The target was a TetR family transcriptional regulator from Actinomyces.

Target sequence: MERDEIIESIVSEYDLEAGFIGQLRMRRFDRAGARRISDAIRRISPEGDVFDIRMARHLYAIPILAYWQRERLPSGEQCDLDEFVDRLFEVCVHALGAP

Starting nanobody, numbered sequentially like the target: QVQLVESGGGLVQAGGSLRLSCTASGYSGIFKIMAWYRQAPGKERELVAAIFFVGLAQYADSVKGRFTISRDNTKNTVSLQMDSLKPEDTAVYYCNAFRSAREGGGRYHFWGQGTQVTVSS

Backbone model:
Amino acid sequence: MERDEIIESIVSEYDLEAGFIGQLRMRRFDRAGARRISDAIRRISPEGDVFDIRMARHLYAIPILAYWQRERLPSGEQCDLDEFVDRLFEVCVHALGAP
Amino acid sequence: QVQLVESGGGLVQAGGSLRLSCTASGYSGIFKIMAWYRQAPGKERELVAAIFFVGLAQYADSVKGRFTISRDNTKNTVSLQMDSLKPEDTAVYYCNAFRSAREGGGRYHFWGQGTQVTVSS
């Protein structure tokens, strides 16, 4: 299913060497990885009142993990991270629907 | 203008407790993240605890199990309960709030003035 493929794409971003989250732990803001995550989440379509719990866990985990690494990044990349975190919240609201 | 005002700092003996509070004014929405940072003399500022608008919290390893962050979205207040305090916790504690730069002003982060916490041995 397309949702399983989206989840698998996001899970791959936790890889310590190649993933966006792994690169953050190495003090690097991976712009291509940020784009992959944003694009994957934008493919999520709200359908009725039911939402996949696996998606919900990732939608909240990624901005937390990114936010926590902020102070370890070079100052120029801190701005990129702030924009990513903000944009990710916007994508999450779209995927979950307005409250 | 968004303003953050901290309270609750002070002098306490090791093993004691303090509760910090921070209230935001000048913003009617819900901050995406509210957080507590601290800075000891001669050290860089560090993130101590952060709490997201849905109540999910994260902590620095050095304070896990001793500190508890909470927020009240109806009052735009974030609190830090600090138990089992150690001399190493001595620092100026700063409240921080994060919101979209697109909501005005072009800024993501807003800071309080800081409150001193001193833990005597």

All structures described here, and every gain, loss or lack of change in binding, were estimated by computation rather than measured.

The first candidate, A50M/Q58F/F98Y, was expected to be a far weaker binder than the starting design. In CDR2, A50 had rested against target Y67 and Q58 against target I64 and W68, while F98 in CDR3 lay along target D82, V85 and D86. All three substitutions added bulk, so crowding was plausible, but no reliable binding arrangement emerged in which to check this. The start remained the working design.

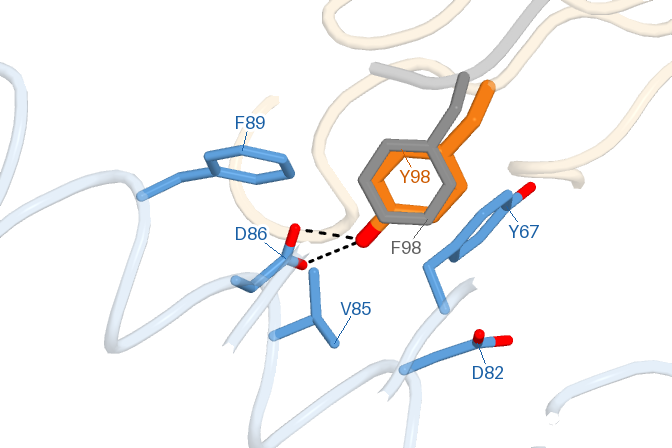
F98Y near target Y67, D82, V85, D86 and F89, with the old side chain gray, the new one orange and target residues blue. Only one of the repeated predictions is pictured each time, with dashes for its possible hydrogen bonds; a bond that most other predictions lack is treated as absent in the text.

K32H/F53M/F98N also gave a much weaker predicted binder. K32 in CDR1 had formed a salt bridge with target D86, and both it and F53 in CDR2 had touched target F89. Giving up a full positive charge and two aromatic rings may have removed too much support, though the complex was too uncertain to trace the loss.

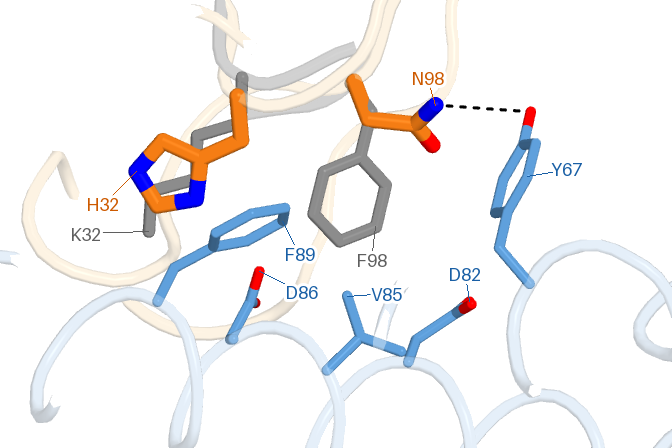
F98N and K32H beside target D82, V85, D86 and F89.

With G29P alone, expected binding was about the same. Neither glycine nor proline at this CDR1 position made lasting contact with the target. Binder A35 picked up a contact with target Y67, to no evident benefit, and the substitution was not kept.

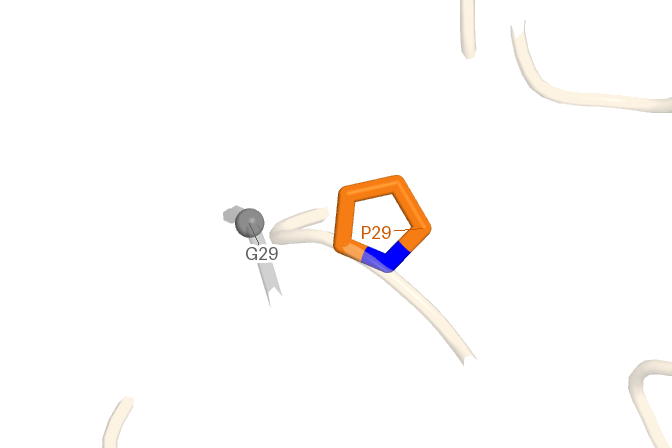
G29P, with no target residue close enough to be drawn.

A35L/V54Y/Y108K was expected to bind far more weakly. Binder A35 had only grazed target Y67, V54 had leaned on target Y60, and Y108 in CDR3 had covered target D82, E83 and D86. Lysine might seem a natural partner for that acidic patch, but alongside two enlarged side chains it yielded no dependable model of the complex.

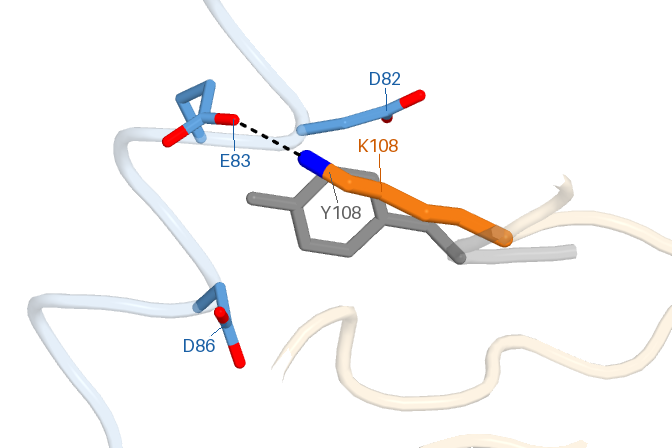
Y108K beside target D82, E83 and D86.

For K32W/F52T/Q58M, the prediction was a much stronger binder. W32 replaced the lysine's salt bridge to target D86 with a hydrogen bond and extended its reach from target F89 to E90 and V93. Tryptophan suits such a mixed surface, offering both a hydrogen-bond donor and a broad nonpolar face. In CDR2, the smaller T52 lost target P63 but held I64 and F89, while M58 added target L65 to the glutamine's I64 and W68.

Binder I33 and A50 also gained contact with target I64, and A35 with Y67. A closer hydrophobic fit probably explained the gain, although no single substitution could be credited. All three entered the working design.

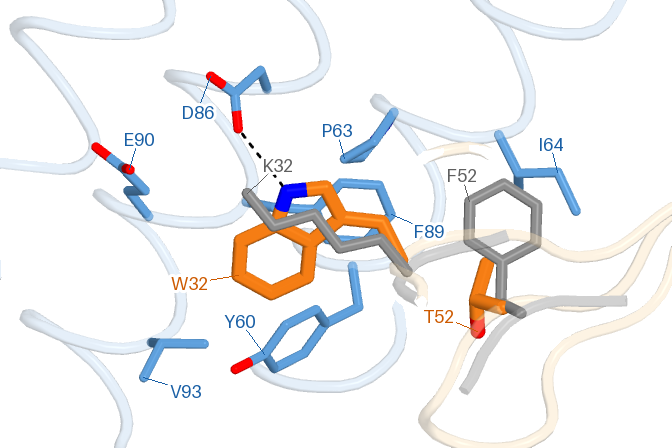
K32W and F52T among target Y60, I64, D86, F89, E90 and V93.

I51F/Y59L/F98H was expected to be a weaker binder than this new working design. CDR2 positions 51 and 59 had little contact with the target before or after. Binder F98 had spanned target Y67, D82, V85 and D86, whereas histidine retained only D82 and V85. Binder I33 lost target I64, and a hydrogen bond to target D86 passed from S100 to the backbone of A101. The smaller, more polar ring may have filled its site less well, and the candidate was dropped.

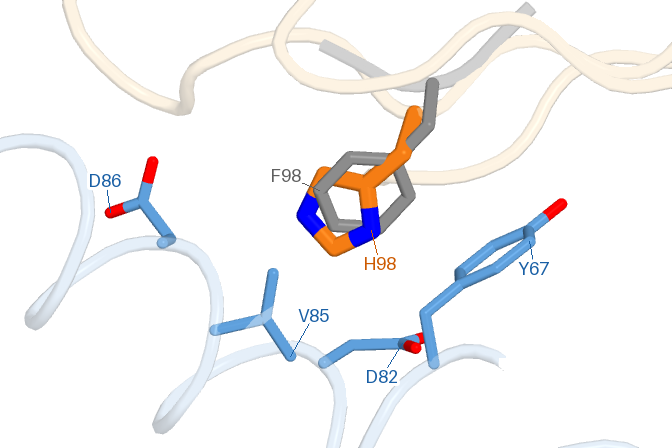
F98H with target Y67, D82, V85 and D86.

G29P, tried on the updated working design, again left predicted binding essentially unchanged. Position 29 still stayed clear of the target, and the glycine was retained.

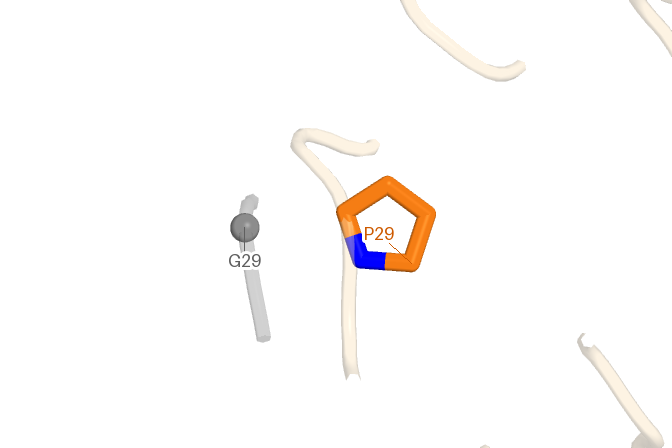
G29P, with no target residue within drawing distance.

I33R/F98G/Y108L produced what was expected to be a far weaker binder. I33 in CDR1 had sat among target I64, Y67 and F89, an unwelcoming place for a charge. The other substitutions stripped two CDR3 rings from the target helix bearing D82 and D86. Either effect could have been costly, but the candidate could not be placed reliably on the target.

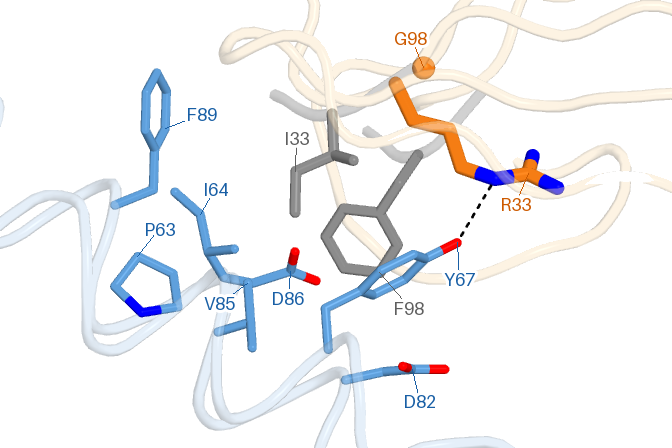
I33R and F98G near target I64, Y67, D82, V85, D86 and F89.

Predicted binding fell sharply with T52F/F53Y/Y108N. The restored F52 added target Y60, but Y53 touched only target P99, where phenylalanine had met Y60, F89 and V93. N108 let go of the acidic patch. In the binder's framework, Y37 lost its hydrogen bond to target Y67 and R45 its salt bridge to E71. New contacts from binder E44 to target R27 and binder W111 to target E71 suggested that the nanobody had shifted, and evidently did not compensate.

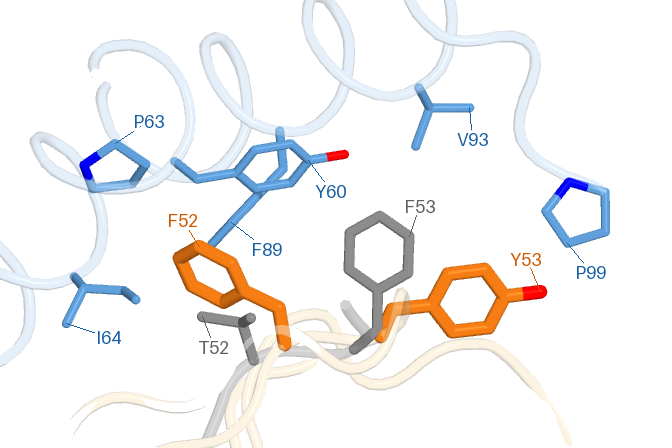
T52F and F53Y with target Y60, I64, F89, V93 and P99.

I30K/G55E/A101S was expected to be a stronger binder. Positions 30 in CDR1 and 55 in CDR2 made no persistent target contact with either old or new residues. In CDR3, A101 had only brushed target D86, but S101 hydrogen-bonded to it through both backbone and side chain, while binder S100 gave up its own bond. A small hydroxyl donor suits a carboxylate, making serine the most visible explanation, though the two new charges may have contributed. All three were carried forward.

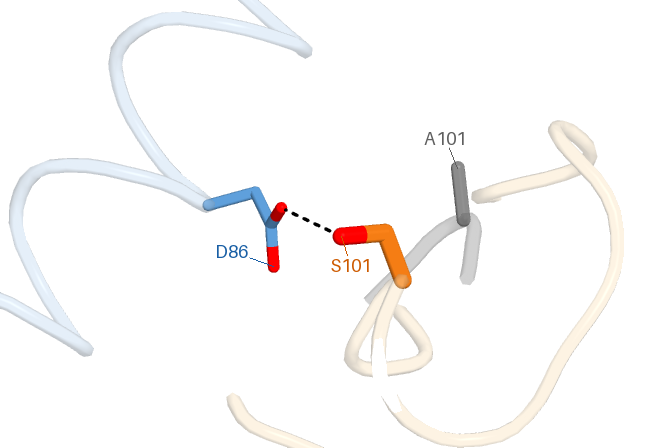
A101S next to target D86.

A much weaker binder was predicted for I33A/T52W/F98W. Alanine cut back the side chain that had met target I64, Y67 and F89. Tryptophans added bulk at binder position 52, beside target I64 and F89, and at 98, beside Y67 and V85. That could have left a hollow in one place and crowding in others, but no trustworthy complex was obtained.

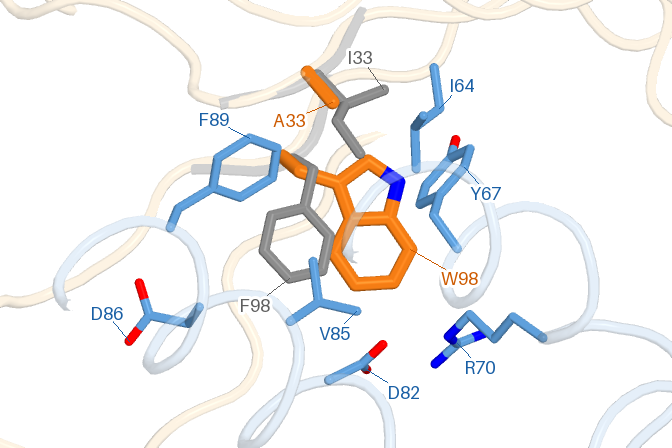
F98W and I33A, laid onto the earlier design's pose, near target I64, Y67, V85, D86 and F89.

T52L on its own was expected to make a stronger binder. Leucine kept the threonine's contacts with target I64 and F89 and also reached Y60. Binder I33 and A50 lost target I64, and binder L56 lost target A61, so the benefit probably came from how well a medium-sized nonpolar side chain fitted among these hydrophobic residues. Here the credit belonged to one substitution, and L52 joined the working design.

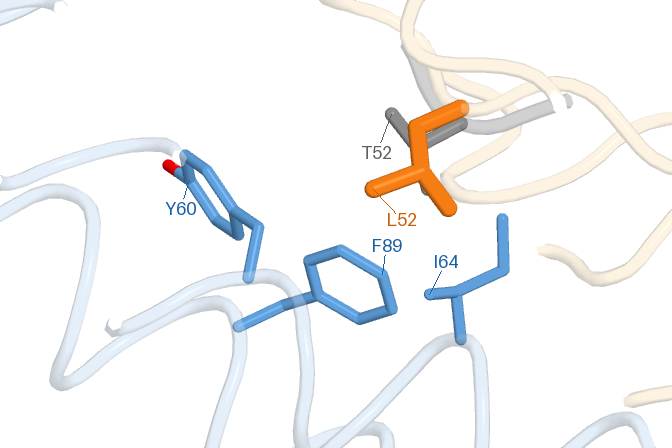
T52L among target Y60, I64 and F89.

L56F/F98W/Y108N was expected to be a far weaker binder than the working design. F56 in CDR2 added target A61 and I64 to Y60, and W98 gained target R70 and L81 while losing D86. N108, however, hardly reached target D82. Binder W32 lost target E90, A50 lost W68, and R45 lost its salt bridge to E71. The larger rings touched more residues, apparently without making up for the losses around them.

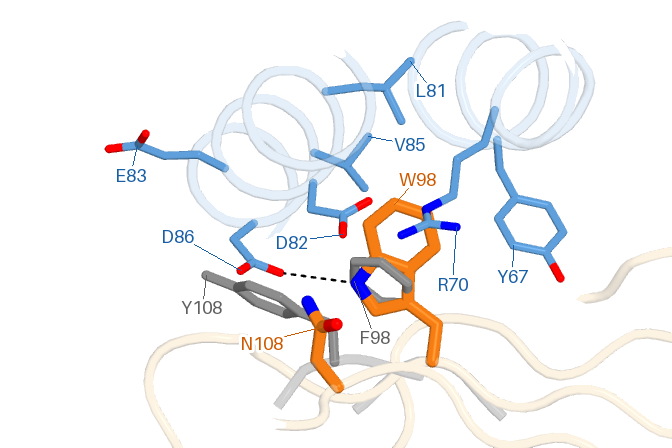
F98W and Y108N with target Y67, R70, L81, D82, E83, V85 and D86.

The candidate I33T/L52Y/S101A was also predicted to bind much more weakly. T33 kept target Y67 but lost F89, and A101 surrendered both hydrogen bonds to target D86. Y52 traded target Y60 for Y67 and hydrogen-bonded to the backbone of I64. Meanwhile binder A35 and Y37 lost their hold on target Y67, perhaps displaced by the new tyrosine.

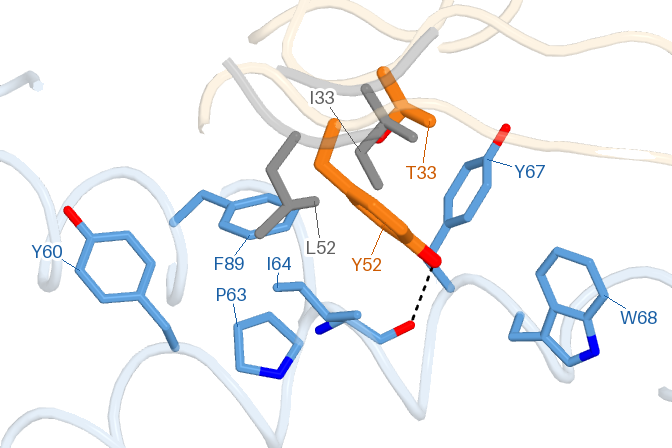
L52Y and I33T near target Y60, I64, Y67 and F89.

Y59S/R102S/Y108I likewise gave a far weaker expected binder. Position 59 stayed at the fringe of target W68. In CDR3, S102 lost the arginine's salt bridge to target E90, and I108 only skimmed D82 where tyrosine had covered three acidic residues. Binder S100 gained a hydrogen bond to target E90, but R45 lost its pairing with E71. Shortening both CDR3 side chains probably loosened the loop's grip.

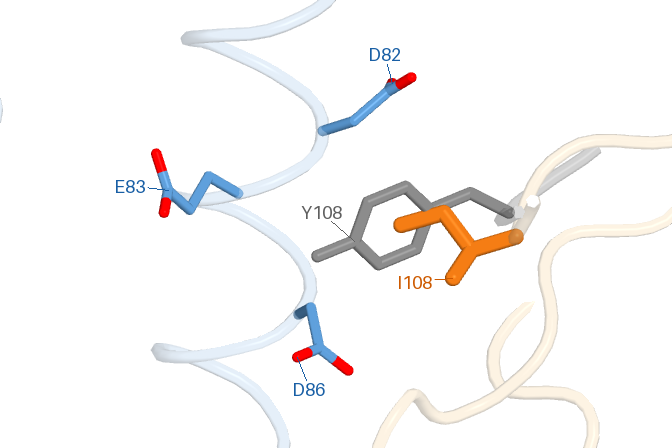
Y108I beside target D82, E83 and D86.

The single substitution L56Q was expected to yield a weaker binder. Leucine had lain against target Y60, whereas glutamine turned to target R57 and hydrogen-bonded to its backbone. Binder S101 also lost both bonds to target D86. The new polar contact seemed a poor exchange, and leucine stayed.

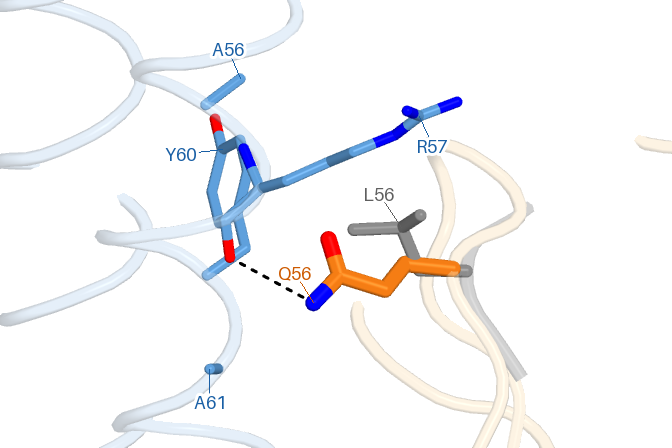
L56Q near target A56, R57, Y60 and A61.

With W32K/L52T/M58P, the prediction was again a weaker binder. K32 formed salt bridges with target D86 and E90, bonded to the D86 backbone and still touched F89, but lost V93. T52 lost target Y60, P58 lost target L65, and binder S101 lost its side-chain bond to D86. The added charge pairs apparently could not offset the reduced nonpolar contact, and the candidate was set aside.

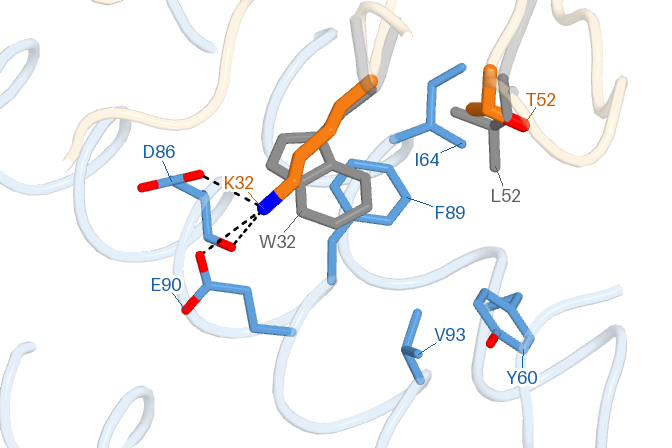
W32K and L52T with target Y60, I64, D86, F89, E90 and V93.

L52I/Y59R/F98M was expected to be a much weaker binder. I52 and M98 touched the same target residues as their predecessors, and R59 remained marginal to target W68. Binder Y37 lost its nonpolar contact with target Y67, and R45 its salt bridge to E71. These modest changes did not fully explain so large a drop.

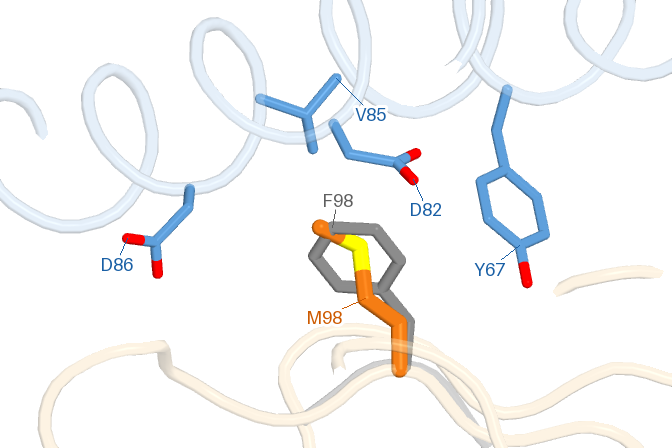
F98M with target Y67, D82, V85 and D86.

H109K alone was enough to give a far weaker predicted binder. This CDR3 histidine had rested against target Y67 and R70 and hydrogen-bonded to R70 and D82. Lysine lost both bonds and put a positive charge near R70. It formed a salt bridge with target E71, but binder R45 lost its own, and A50 swapped target W68 for I64. Repulsion and the missing hydrogen bonds were the likely causes, so histidine was kept.

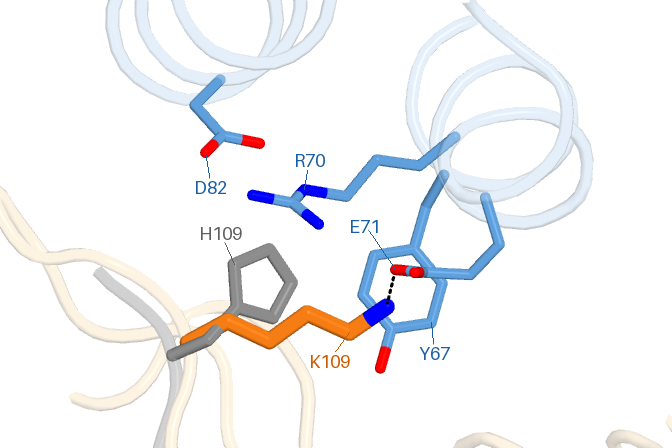
H109K among target Y67, R70, E71 and D82.

The best design overall carried I30K/K32W/F52L/G55E/Q58M/A101S. It had a confidently modelled interface and was expected to be a far stronger binder than the start.

Final sequence: QVQLVESGGGLVQAGGSLRLSCTASGYSGKFWIMAWYRQAPGKERELVAAILFVELAMYADSVKGRFTISRDNTKNTVSLQMDSLKPEDTAVYYCNAFRSSREGGGRYHFWGQGTQVTVSS

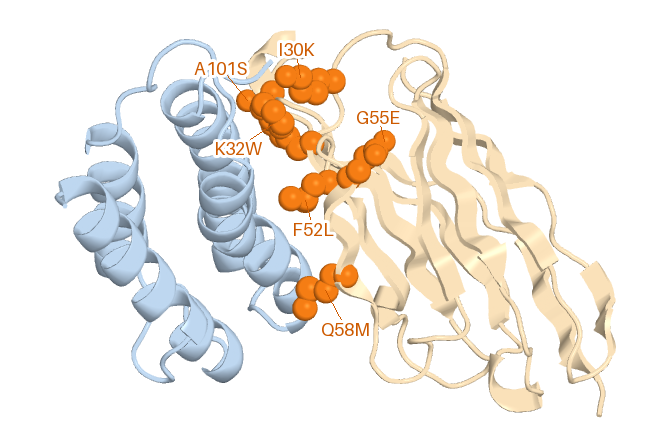
The whole final complex, with the target pale blue, the binder pale orange and side chains that differ from the start as orange spheres.

The predictions favored nonpolar coverage of the target's helical surface at Y60, I64, L65, Y67, W68, F89 and V93. On the binder, this came from tryptophan at 32, isoleucine at 33, leucine at 52 and 56, phenylalanine at 53 and methionine at 58, with L47 and the small A35 and A50 nearby. The two leucines had the most direct support, each having outperformed a polar residue in a single substitution.

Along the target's charged edge, the predictions favored histidine at binder 109 for R70 and D82, serine at 101 for D86, and arginines at 102 and 45 for E90 and E71. Binder Y37 and N96 supplied hydrogen bonds to target Y67. F98 and Y108 appeared worth preserving, since every candidate that replaced either was predicted to be weaker, although neither was changed alone.

The predictions argued against lysine at binder 109, beside target R70, and against trading hydrophobic contact for polar bonds. More tentatively, they discouraged shrinking I33 or Y108 and adding bulk at 52 or 98, where an extra contact could come at the expense of those already holding the interface together.